The target was bacterial RsbS, a negative regulator of sigma-B.

Target sequence: MEGVLHAGGTPIVTITGCVIVAIRDDLDDQSVMHLQDELVEEVARRGARGVIIDISALEIVDTFAGRMIGSMAQMARMMNARTILVGMRPAVAMTLVELGMTLVGVETALNADKAMNLIVNDLPPVALAQ

Starting nanobody sequence: QVQLVESGGGSVQAGGSLRLSCAASGYTSGIRVIAWFRQAPGKGDERVAVIYISSGDTNYADSVKGRFTISQDNAKNTVYLQMNSLKPEDTALYYCASLLEDPDGFMNLNWGQGTQVTVSS

Folding the sequences together gives this model.
């Protein structure tokens, strides 16, 4: 594991040029701002092959969580990084759709290991070809 | 709430230089990052240069390192891309993007419309 940037209780992990951000139910505005600042600085300094957003700890998604996920996706797009959302529970997936969350350029995968594989090996998105 | 307008594009012979400008207006105090992207015909987007406004830190795509320089003029709310030693492969629509922190603290991505750069051999 290359390094861990930790501020405001939300860990950011960088492995093999991939930034992994874990989103938790207990994030408040201050924690979101710290996370955003850390992510912008980290990726601006080094670049990233991809950003993995792990929401496995989210049981419920409200407007705040949805905007936070959207903000992370837009930061990843600014980094020109492949963005993959992982650990999404079925109830959370339904809520994000109902909230009309427009996550342009965001893929999904089962977990961080699967997402890392997609990014590191430059594999196509999990596709309709099944 | 931020508008980005690019200028300075045009046609130039290989080996030449151009300077692009990205002028920002509106709620500019919230801008955290500005980057230059390009899209060549039949290709995806490529981020060629980025600047973090508060620190001045920059980063460049390998394809342009040593030839392109991103800079800022805070008094004019403008970011520049100086492009030297231009190659036909640099032909693309160049556009800037900003990462803006809104009053609620969330980041929003804004795009300019772009300016065409054509490099002929």
């Amino acid at each position: 594991m290359e390094g861990v940037l930790h501020a405001g209780g939300t860990p950011i992990v960088t492995i093999t040029g991939c930034v992994i951000v874990a989103i938790r139910d207990d994030l408040d505005d201050q924690s979101v701002m710290h996370l955003q600042d850390e992510l912008v600085e980290e990726v601006a300094r080094r670049g990233a092959r991809g950003v993995i957003i792990d929401i496995s700890a989210l049981e419920i998604v409200d407007t705040f969580a949805g905007r936070m996920i959207g903000s992370m996706a837009q930061m990843a797009r600014m980094m020109n990084a492949r963005t993959i959302l992982v650990g999404m529970r079925p109830a959370v997936a339904m809520t994000l759709v109902e909230l009309g969350m427009t996550l342009v350029g965001v893929e999904t995968a089962l977990n961080a290991d699967k997402a890392m594989n997609l990014i590191v090996n430059d594999l196509p998105p999990v596709a309709l070809a099944q | 709430q931020v508008q980005l307008v690019e200028s300075g594009g045009g046609s130039v012979q290989a080996g030449g230089s151009l300077r692009l400008s990205c002028a920002a207006s509106g709620y500019t105090s919230g801008i955290r990052v500005i980057a230059w992207f390009r899209q060549a015909p039949g290709k995806g987007d490529e981020r060629v240069a980025v600047i973090y406004i508060s620190s001045g830190d920059t980063n460049y795509a390998d394809s342009v390192k040593g030839r392109f320089t991103i800079s800022q003029d805070n008094a004019k709310n403008t970011v520049y891309l100086q492009m030297n030693s231009l190659k036909p492969e640099d032909t693309a629509l160049y556009y800037c993007a900003s990462l803006l922190e809104d009053p609620d603290g969330f980041m929003n991505l804004n795009w300019g419309q772009g300016t065409q750069v054509t490099v002929s051999s």

All structures here were generated computationally, and their effects on binding were predicted rather than measured.

## Candidate 1: Leucine at position 106

The change F106->L, in the binder's CDR3 loop, was predicted to diminish binding sharply. F106 had rested against target residues F64, R67, M68 and S71. Leucine kept most of this packing but no longer reached S71, and binder R47 lost touch with target M79. A broad aromatic ring may have covered this helical surface better than a smaller, branched side chain. The starting nanobody remained the working design.

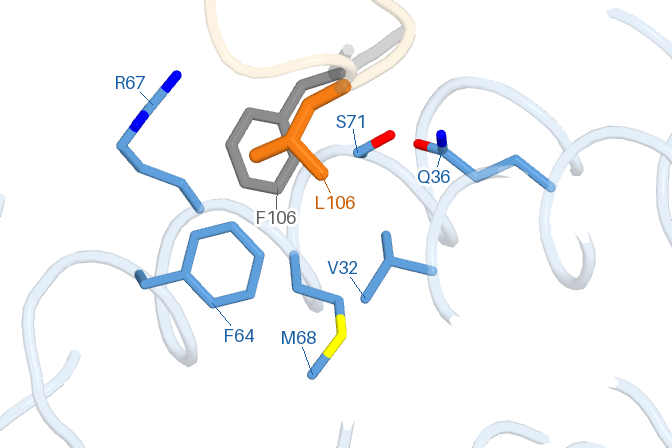
F106->L beside target F64, R67, M68 and S71, with the old side chain in gray, the new one in orange and target residues in blue. Only one of the repeated predictions is pictured each time, with dashes for its possible hydrogen bonds; some don't hold up in repeat predictions, and the text doesn't count them.

## Candidate 2: Two charged positions

Together, R32->P + D102->G were predicted to be strongly deleterious. Binder R32, in CDR1, had formed a salt bridge with target D37, and binder D102, in CDR3, with target R67. Neither replacement carried a charge, and both proline and glycine can alter a loop's shape. The candidate could not be placed reliably on the target, so these causes remained conjecture. It was dropped.

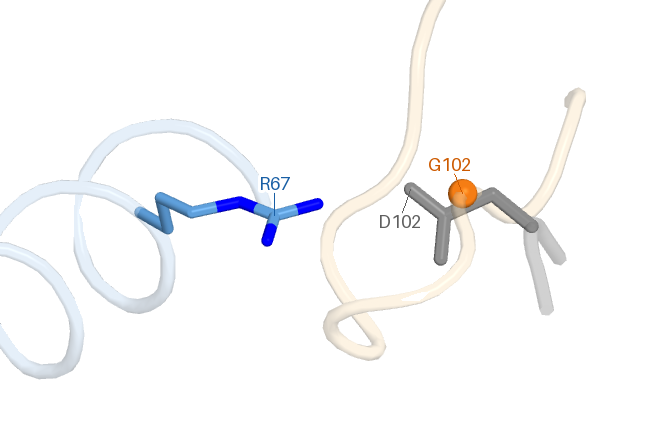
D102->G near target R67, with the candidate overlaid on the working design's pose.

## Candidate 3: Tyrosine and glutamine in CDR3

For F106->Y + N108->Q, the prediction was greatly diminished binding. Tyrosine added a hydroxyl to the ring lying against target F64 and M68, while glutamine lengthened a side chain that had only grazed target Q74. Burying a hydroxyl can be costly, but no dependable model of the complex emerged to support that explanation. Neither change was kept.

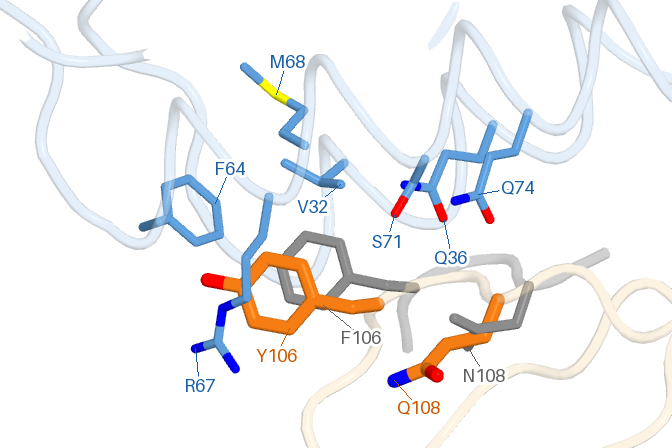
F106->Y + N108->Q, with target F64, R67, M68, S71 and Q74.

## Candidate 4: Changes across CDR2 and CDR3

The set D57->Q + L99->V + D104->R + L109->Q was predicted to be highly deleterious. Binder D57 and D104 had paired with target R45 and R67, respectively, and both leucines had touched target M78. With no trustworthy pose, the new contacts were unknown. Repulsion between binder R104 and target R67 was one possible cause, and lost hydrophobic packing another. The working design stayed as it was.

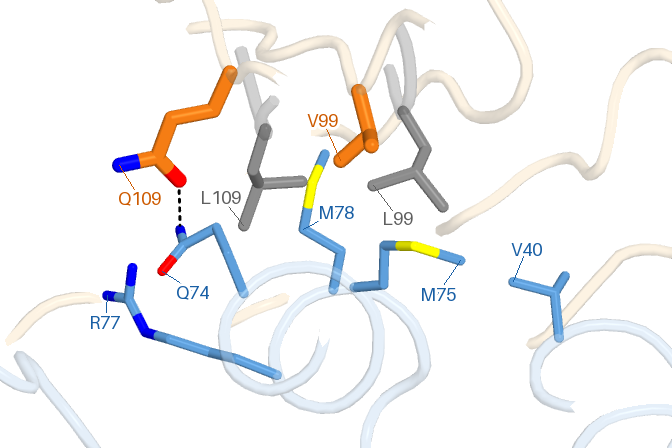
L99->V + L109->Q near target Q74, M75, R77 and M78.

## Candidate 5: Hydrophobic exchanges and an arginine

Combining Y52->L + S54->R + M107->F + L109->M was predicted to boost binding. In CDR3, F107 preserved methionine's contact with target M75 and its backbone hydrogen bond to S71. It gave up the backbone bond to target Q36 but added packing against Q36, V40 and S71. In CDR2, position 52 shifted from target V40 and E41 to A44 and M79. Binder M109 reproduced leucine's contacts, and R54 found no consistent partner.

Elsewhere, binder R32 gained a salt bridge to target E41, while binder E101 came near the similarly charged target D37. Broader packing by the new ring plausibly helped, although its contribution was not isolated. All four changes entered the working design.

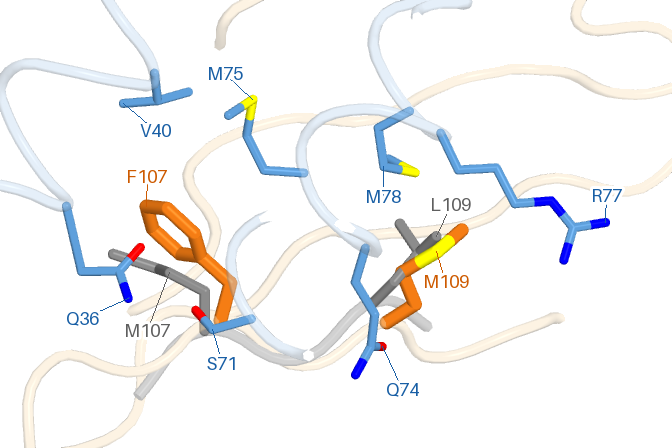
M107->F + L109->M among target Q36, V40, S71, Q74, M75, R77 and M78.

## Candidate 6: An isomer and an amide

Binding was predicted to diminish steeply with L99->I + D102->N. Binder L99 had nestled against target Q74, M75 and M78, and binder D102 had paired with target R67. Isoleucine branches closer to the backbone, and asparagine resembles aspartate without its charge, so either shape or electrostatics could have suffered. The pose was too uncertain to tell, and the pair was discarded.

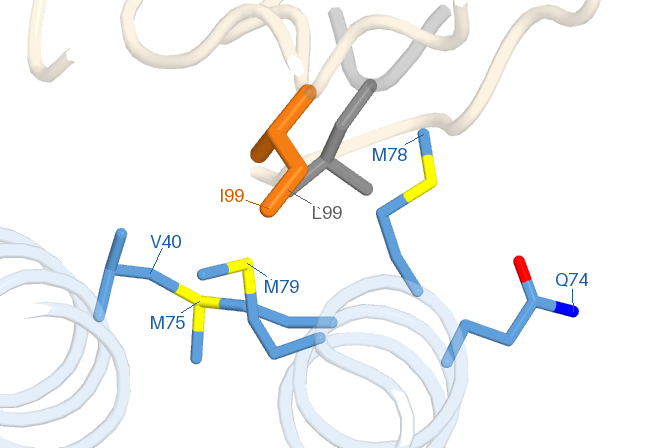
L99->I with target V40, Q74, M75, M78 and M79.

## Candidate 7: Three aromatics and an isoleucine

R32->Y + S98->I + F106->Y + F107->W had a strongly deleterious predicted effect. Binder Y32 gave up arginine's salt bridges to target D37 and E41. Binder Y106 formed a hydrogen bond to the backbone of target F64 but lost packing against V32 and S71. Tryptophan kept the partners of binder F107, and position 98 still only brushed target M78. The losses at 32 and 106 seemed the likelier causes. Nothing was carried forward.

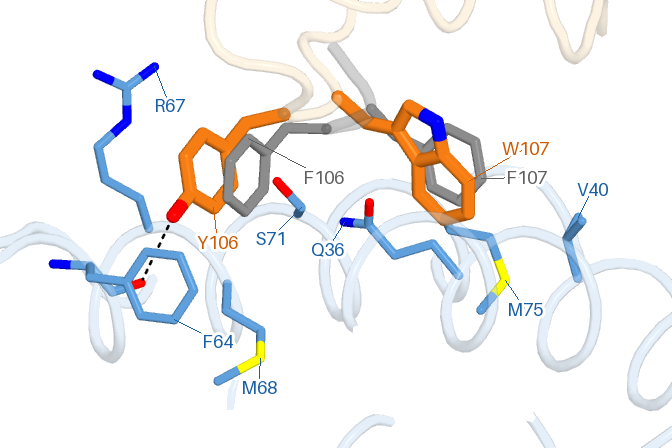
F107->W + F106->Y against target Q36, V40, F64, R67, M68, S71 and M75.

## Candidate 8: Polar side chains and a glycine

The combination L52->T + L99->G + E101->K + F107->Q was predicted to diminish binding. Binder K101 turned a like-charge encounter with target D37 into a salt bridge, while binder T52 and Q107 made hydrogen bonds to target E41 and D37, respectively. However, glycine scarcely reached target M75 and M78, and binder A35 and A97 also lost their hold on M78. The new polar contacts apparently could not repay the lost hydrophobic packing, and the candidate was set aside.

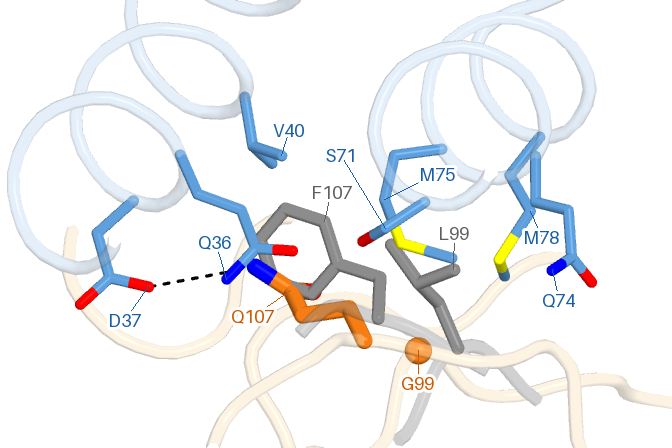
F107->Q + L99->G near target Q36, D37, V40, M75 and M78.

## Candidate 9: Isoleucine at position 57

On its own, D57->I was predicted to be beneficial. This CDR2 aspartate had originally paired with target R45, but it had no stable partner in the working design. Isoleucine lay against target A44 and R45, a reminder that arginine offers a hydrocarbon stem as well as a charge. Binder S55 also gained a hydrogen bond to target E41, and binder N59 to the backbone of target A44, suggesting a better seated loop. I57 joined the working design.

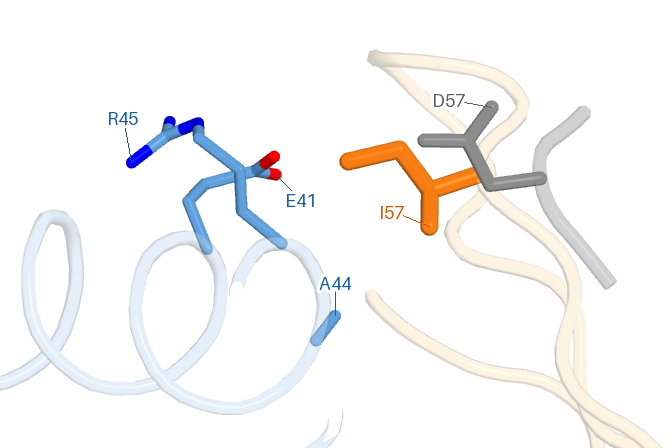
D57->I beside target E41, A44 and R45.

## Candidate 10: Positions 57 and 99

I57->F + L99->S was predicted to diminish binding severely. The ring at 57 touched target E41 and A44 instead of A44 and R45, and binder N59 lost its hydrogen bond. Serine only skimmed target Q74, M75 and M78, while binder A35 and F37 also came away from M78. Poorer coverage of these methionines probably contributed. The working design kept I57 and L99.

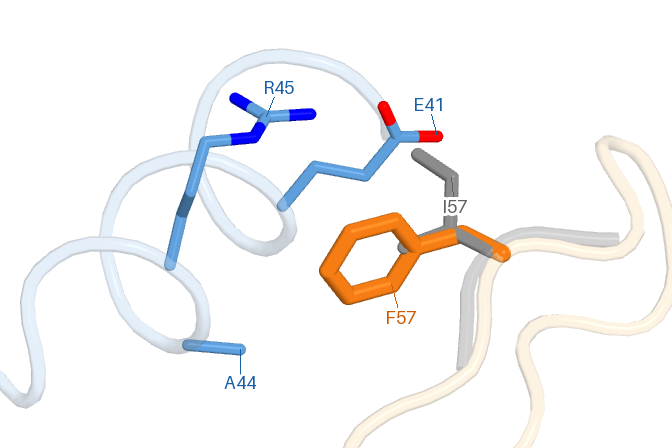
I57->F near target E41, A44 and R45, with the earlier binder overlaid on the new pose.

## Candidate 11: Positions 54 and 107

The prediction for R54->Y + F107->L was deleterious. Binder position 54 had little contact with the target before or after. At 107, leucine retained the backbone hydrogen bond to target S71 and packing against Q36, but no longer packed against V40, S71 or M75. This fitted the idea that the ring's reach mattered, and neither change was adopted.

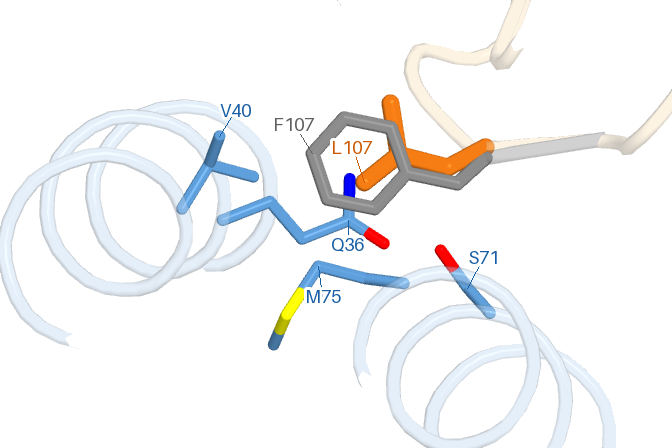
F107->L with target Q36, V40, S71 and M75.

## Candidate 12: Four longer side chains

Made together, V50->M + S55->K + L99->M + F106->W were predicted to be very deleterious. Binder M50 still touched target M79, and binder K55 exchanged a hydrogen bond with target E41 for a salt bridge. In CDR3, however, M99 lost target Q74, W106 lost target V32 and S71, and the salt bridges from D102 and D104 to target R67 disappeared. The bulky tryptophan may have unsettled its neighbors. The candidate went no further.

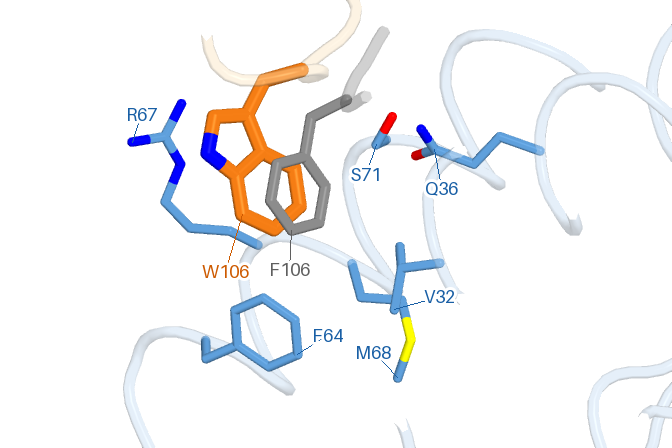
F106->W among target V32, F64, R67, M68 and S71.

## Candidate 13: Positions 34 and 52

With I34->L + L52->F, binding was predicted to diminish. Binder position 34 stayed at the fringe of target M78. Phenylalanine at 52 reached target V40 and V43 while leaving E41, and binder S55 and N59 lost their hydrogen bonds to the target. The ring may have gained its packing by displacing the rest of CDR2. The working design was unchanged.

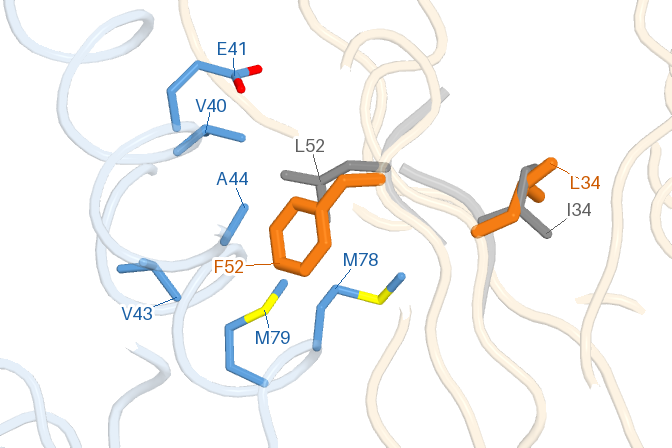
L52->F + I34->L near target V40, E41, V43, A44, M78 and M79.

## Candidate 14: Changes in all three loops

A deleterious effect was predicted for R32->D + A35->G + L52->F + L99->M. Reversing the charge at binder position 32 removed its salt bridges to the acidic target residues D37 and E41. Glycine left little contact with target M78, and methionine did not retain target Q74. Binder F52 added target V40, but binder S55 again lost its hydrogen bond. Any of these losses could have mattered, and the set was not kept.

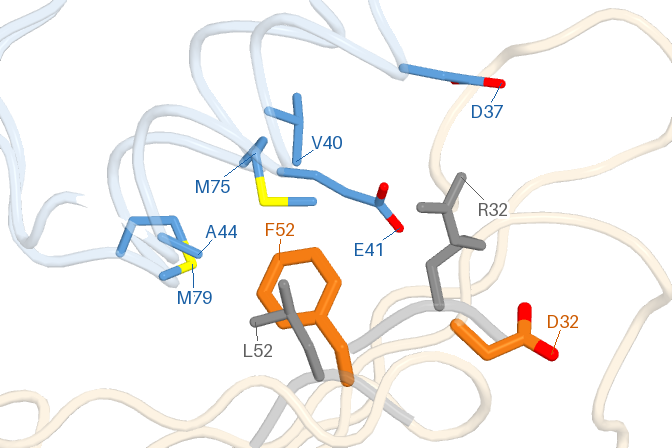
L52->F + R32->D with target D37, V40, E41, A44 and M79.

## Candidate 15: Positions 30 and 100

The pair G30->S + L100->F was predicted to boost binding. Neither the CDR1 position nor the CDR3 position touched the target consistently, before or after. Binder D104 gained packing against target R67, but the contacts otherwise left the result unexplained. An indirect effect on loop shape was possible, since serine restricts the backbone more than glycine does. Both changes passed into the working design.

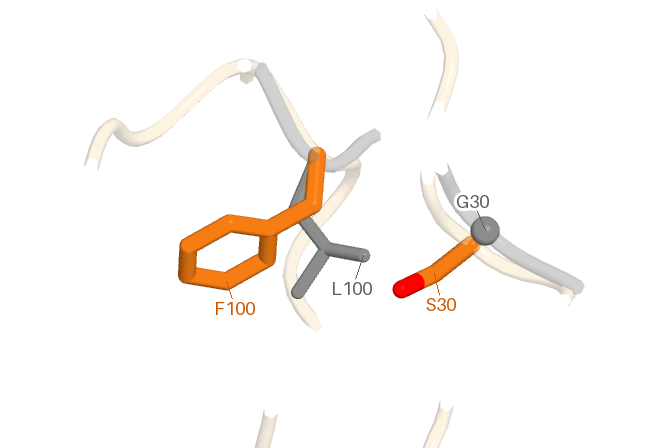
G30->S + L100->F, with no target residue near enough to be shown.

## Candidate 16: Proline and arginine in CDR3

F106->P + N108->R was predicted to be deleterious. Proline still met target F64, R67 and M68 but not S71, and arginine merely grazed target Q74. Binder R54 gained a salt bridge to target D37, while binder D102 lost its pairing with target R67 and binder A97 and L99 lost some packing. Such scattered effects suggested that CDR3 had shifted. Both changes were left behind.

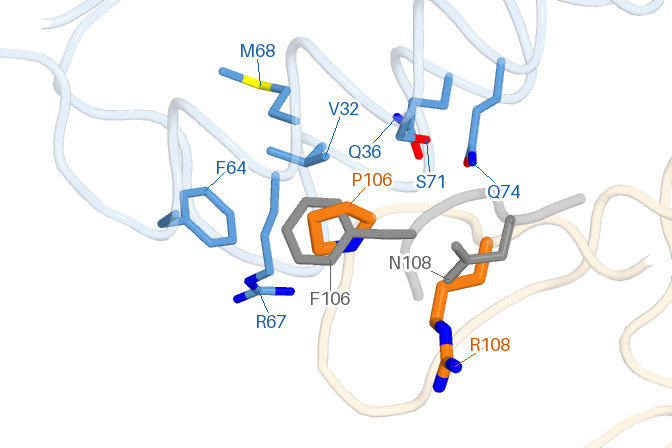
F106->P + N108->R beside target F64, R67, M68, S71 and Q74.

## Candidate 17: Glutamine at position 106

Tried alone, F106->Q was predicted to diminish binding. Glutamine packed only against target R67, giving up F64, M68 and S71, and neighboring binder G105 lost its backbone hydrogen bond to target Q36. A flexible polar side chain seemed a poor match for this largely hydrophobic patch, and F106 stayed.

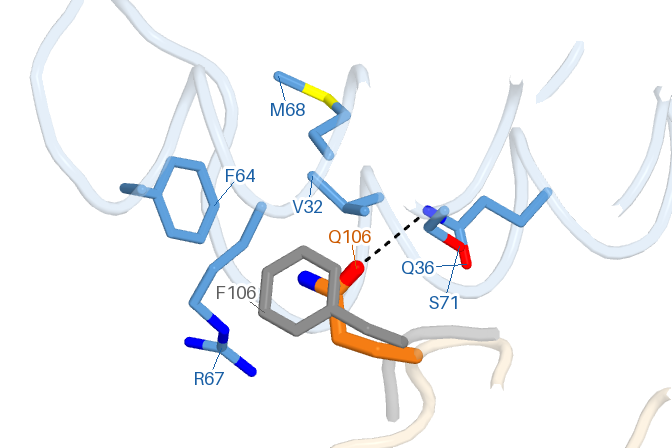
F106->Q with target Q36, F64, R67, M68 and S71.

## Candidate 18: Phenylalanine at position 55

The CDR2 change S55->F was predicted to be deleterious. Serine had formed a hydrogen bond with target E41, whereas phenylalanine could only lean against it. Binder M109 also lost contact with target R77. A small hydroxyl group probably suited the carboxylate better than a nonpolar ring did. The working design retained S55.

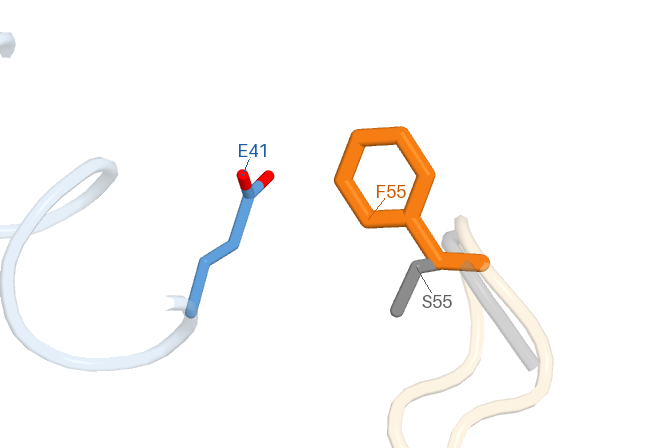
S55->F next to target E41.

## The final design and the target's preferences

The best design overall was candidate 15, whose predicted binding was far better than the starting nanobody's and whose interface was modelled with confidence. It carried G30->S + Y52->L + S54->R + D57->I + L100->F + M107->F + L109->M.

Final sequence: QVQLVESGGGSVQAGGSLRLSCAASGYTSSIRVIAWFRQAPGKGDERVAVILIRSGITNYADSVKGRFTISQDNAKNTVYLQMNSLKPEDTALYYCASLFEDPDGFFNMNWGQGTQVTVSS

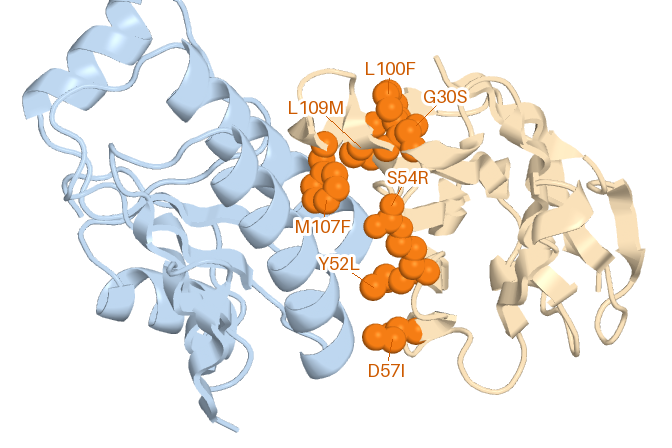
The whole final complex, with the target in pale blue, the binder in pale orange and side chains that differ from the start as orange spheres.

The predictions favored close hydrophobic coverage of the target's helices, especially by CDR3. Binder position 106 preferred phenylalanine against target F64, R67, M68 and S71: leucine and glutamine each fell short alone, as did combinations containing tyrosine, tryptophan or proline. The favored designs also had F107 spanning target V40 and M75, and L99 covering target M75 and M78, although neither position was varied alone. Binder V33, A35, F37, A97 and M109 completed the packing around target M78.

In CDR2, the predictions favored medium-sized aliphatic side chains, L52 and I57, near target A44, with serine at 55 donating a hydrogen bond to target E41. They also favored complementary charges, with binder R32 facing target D37 and binder D102 and D104 facing target R67. The patterns to avoid, mostly inferred from combined changes, were removing or reversing those charges, placing phenylalanine at 52, 55 or 57, and trading the packing around the target's methionines for extra polar contacts.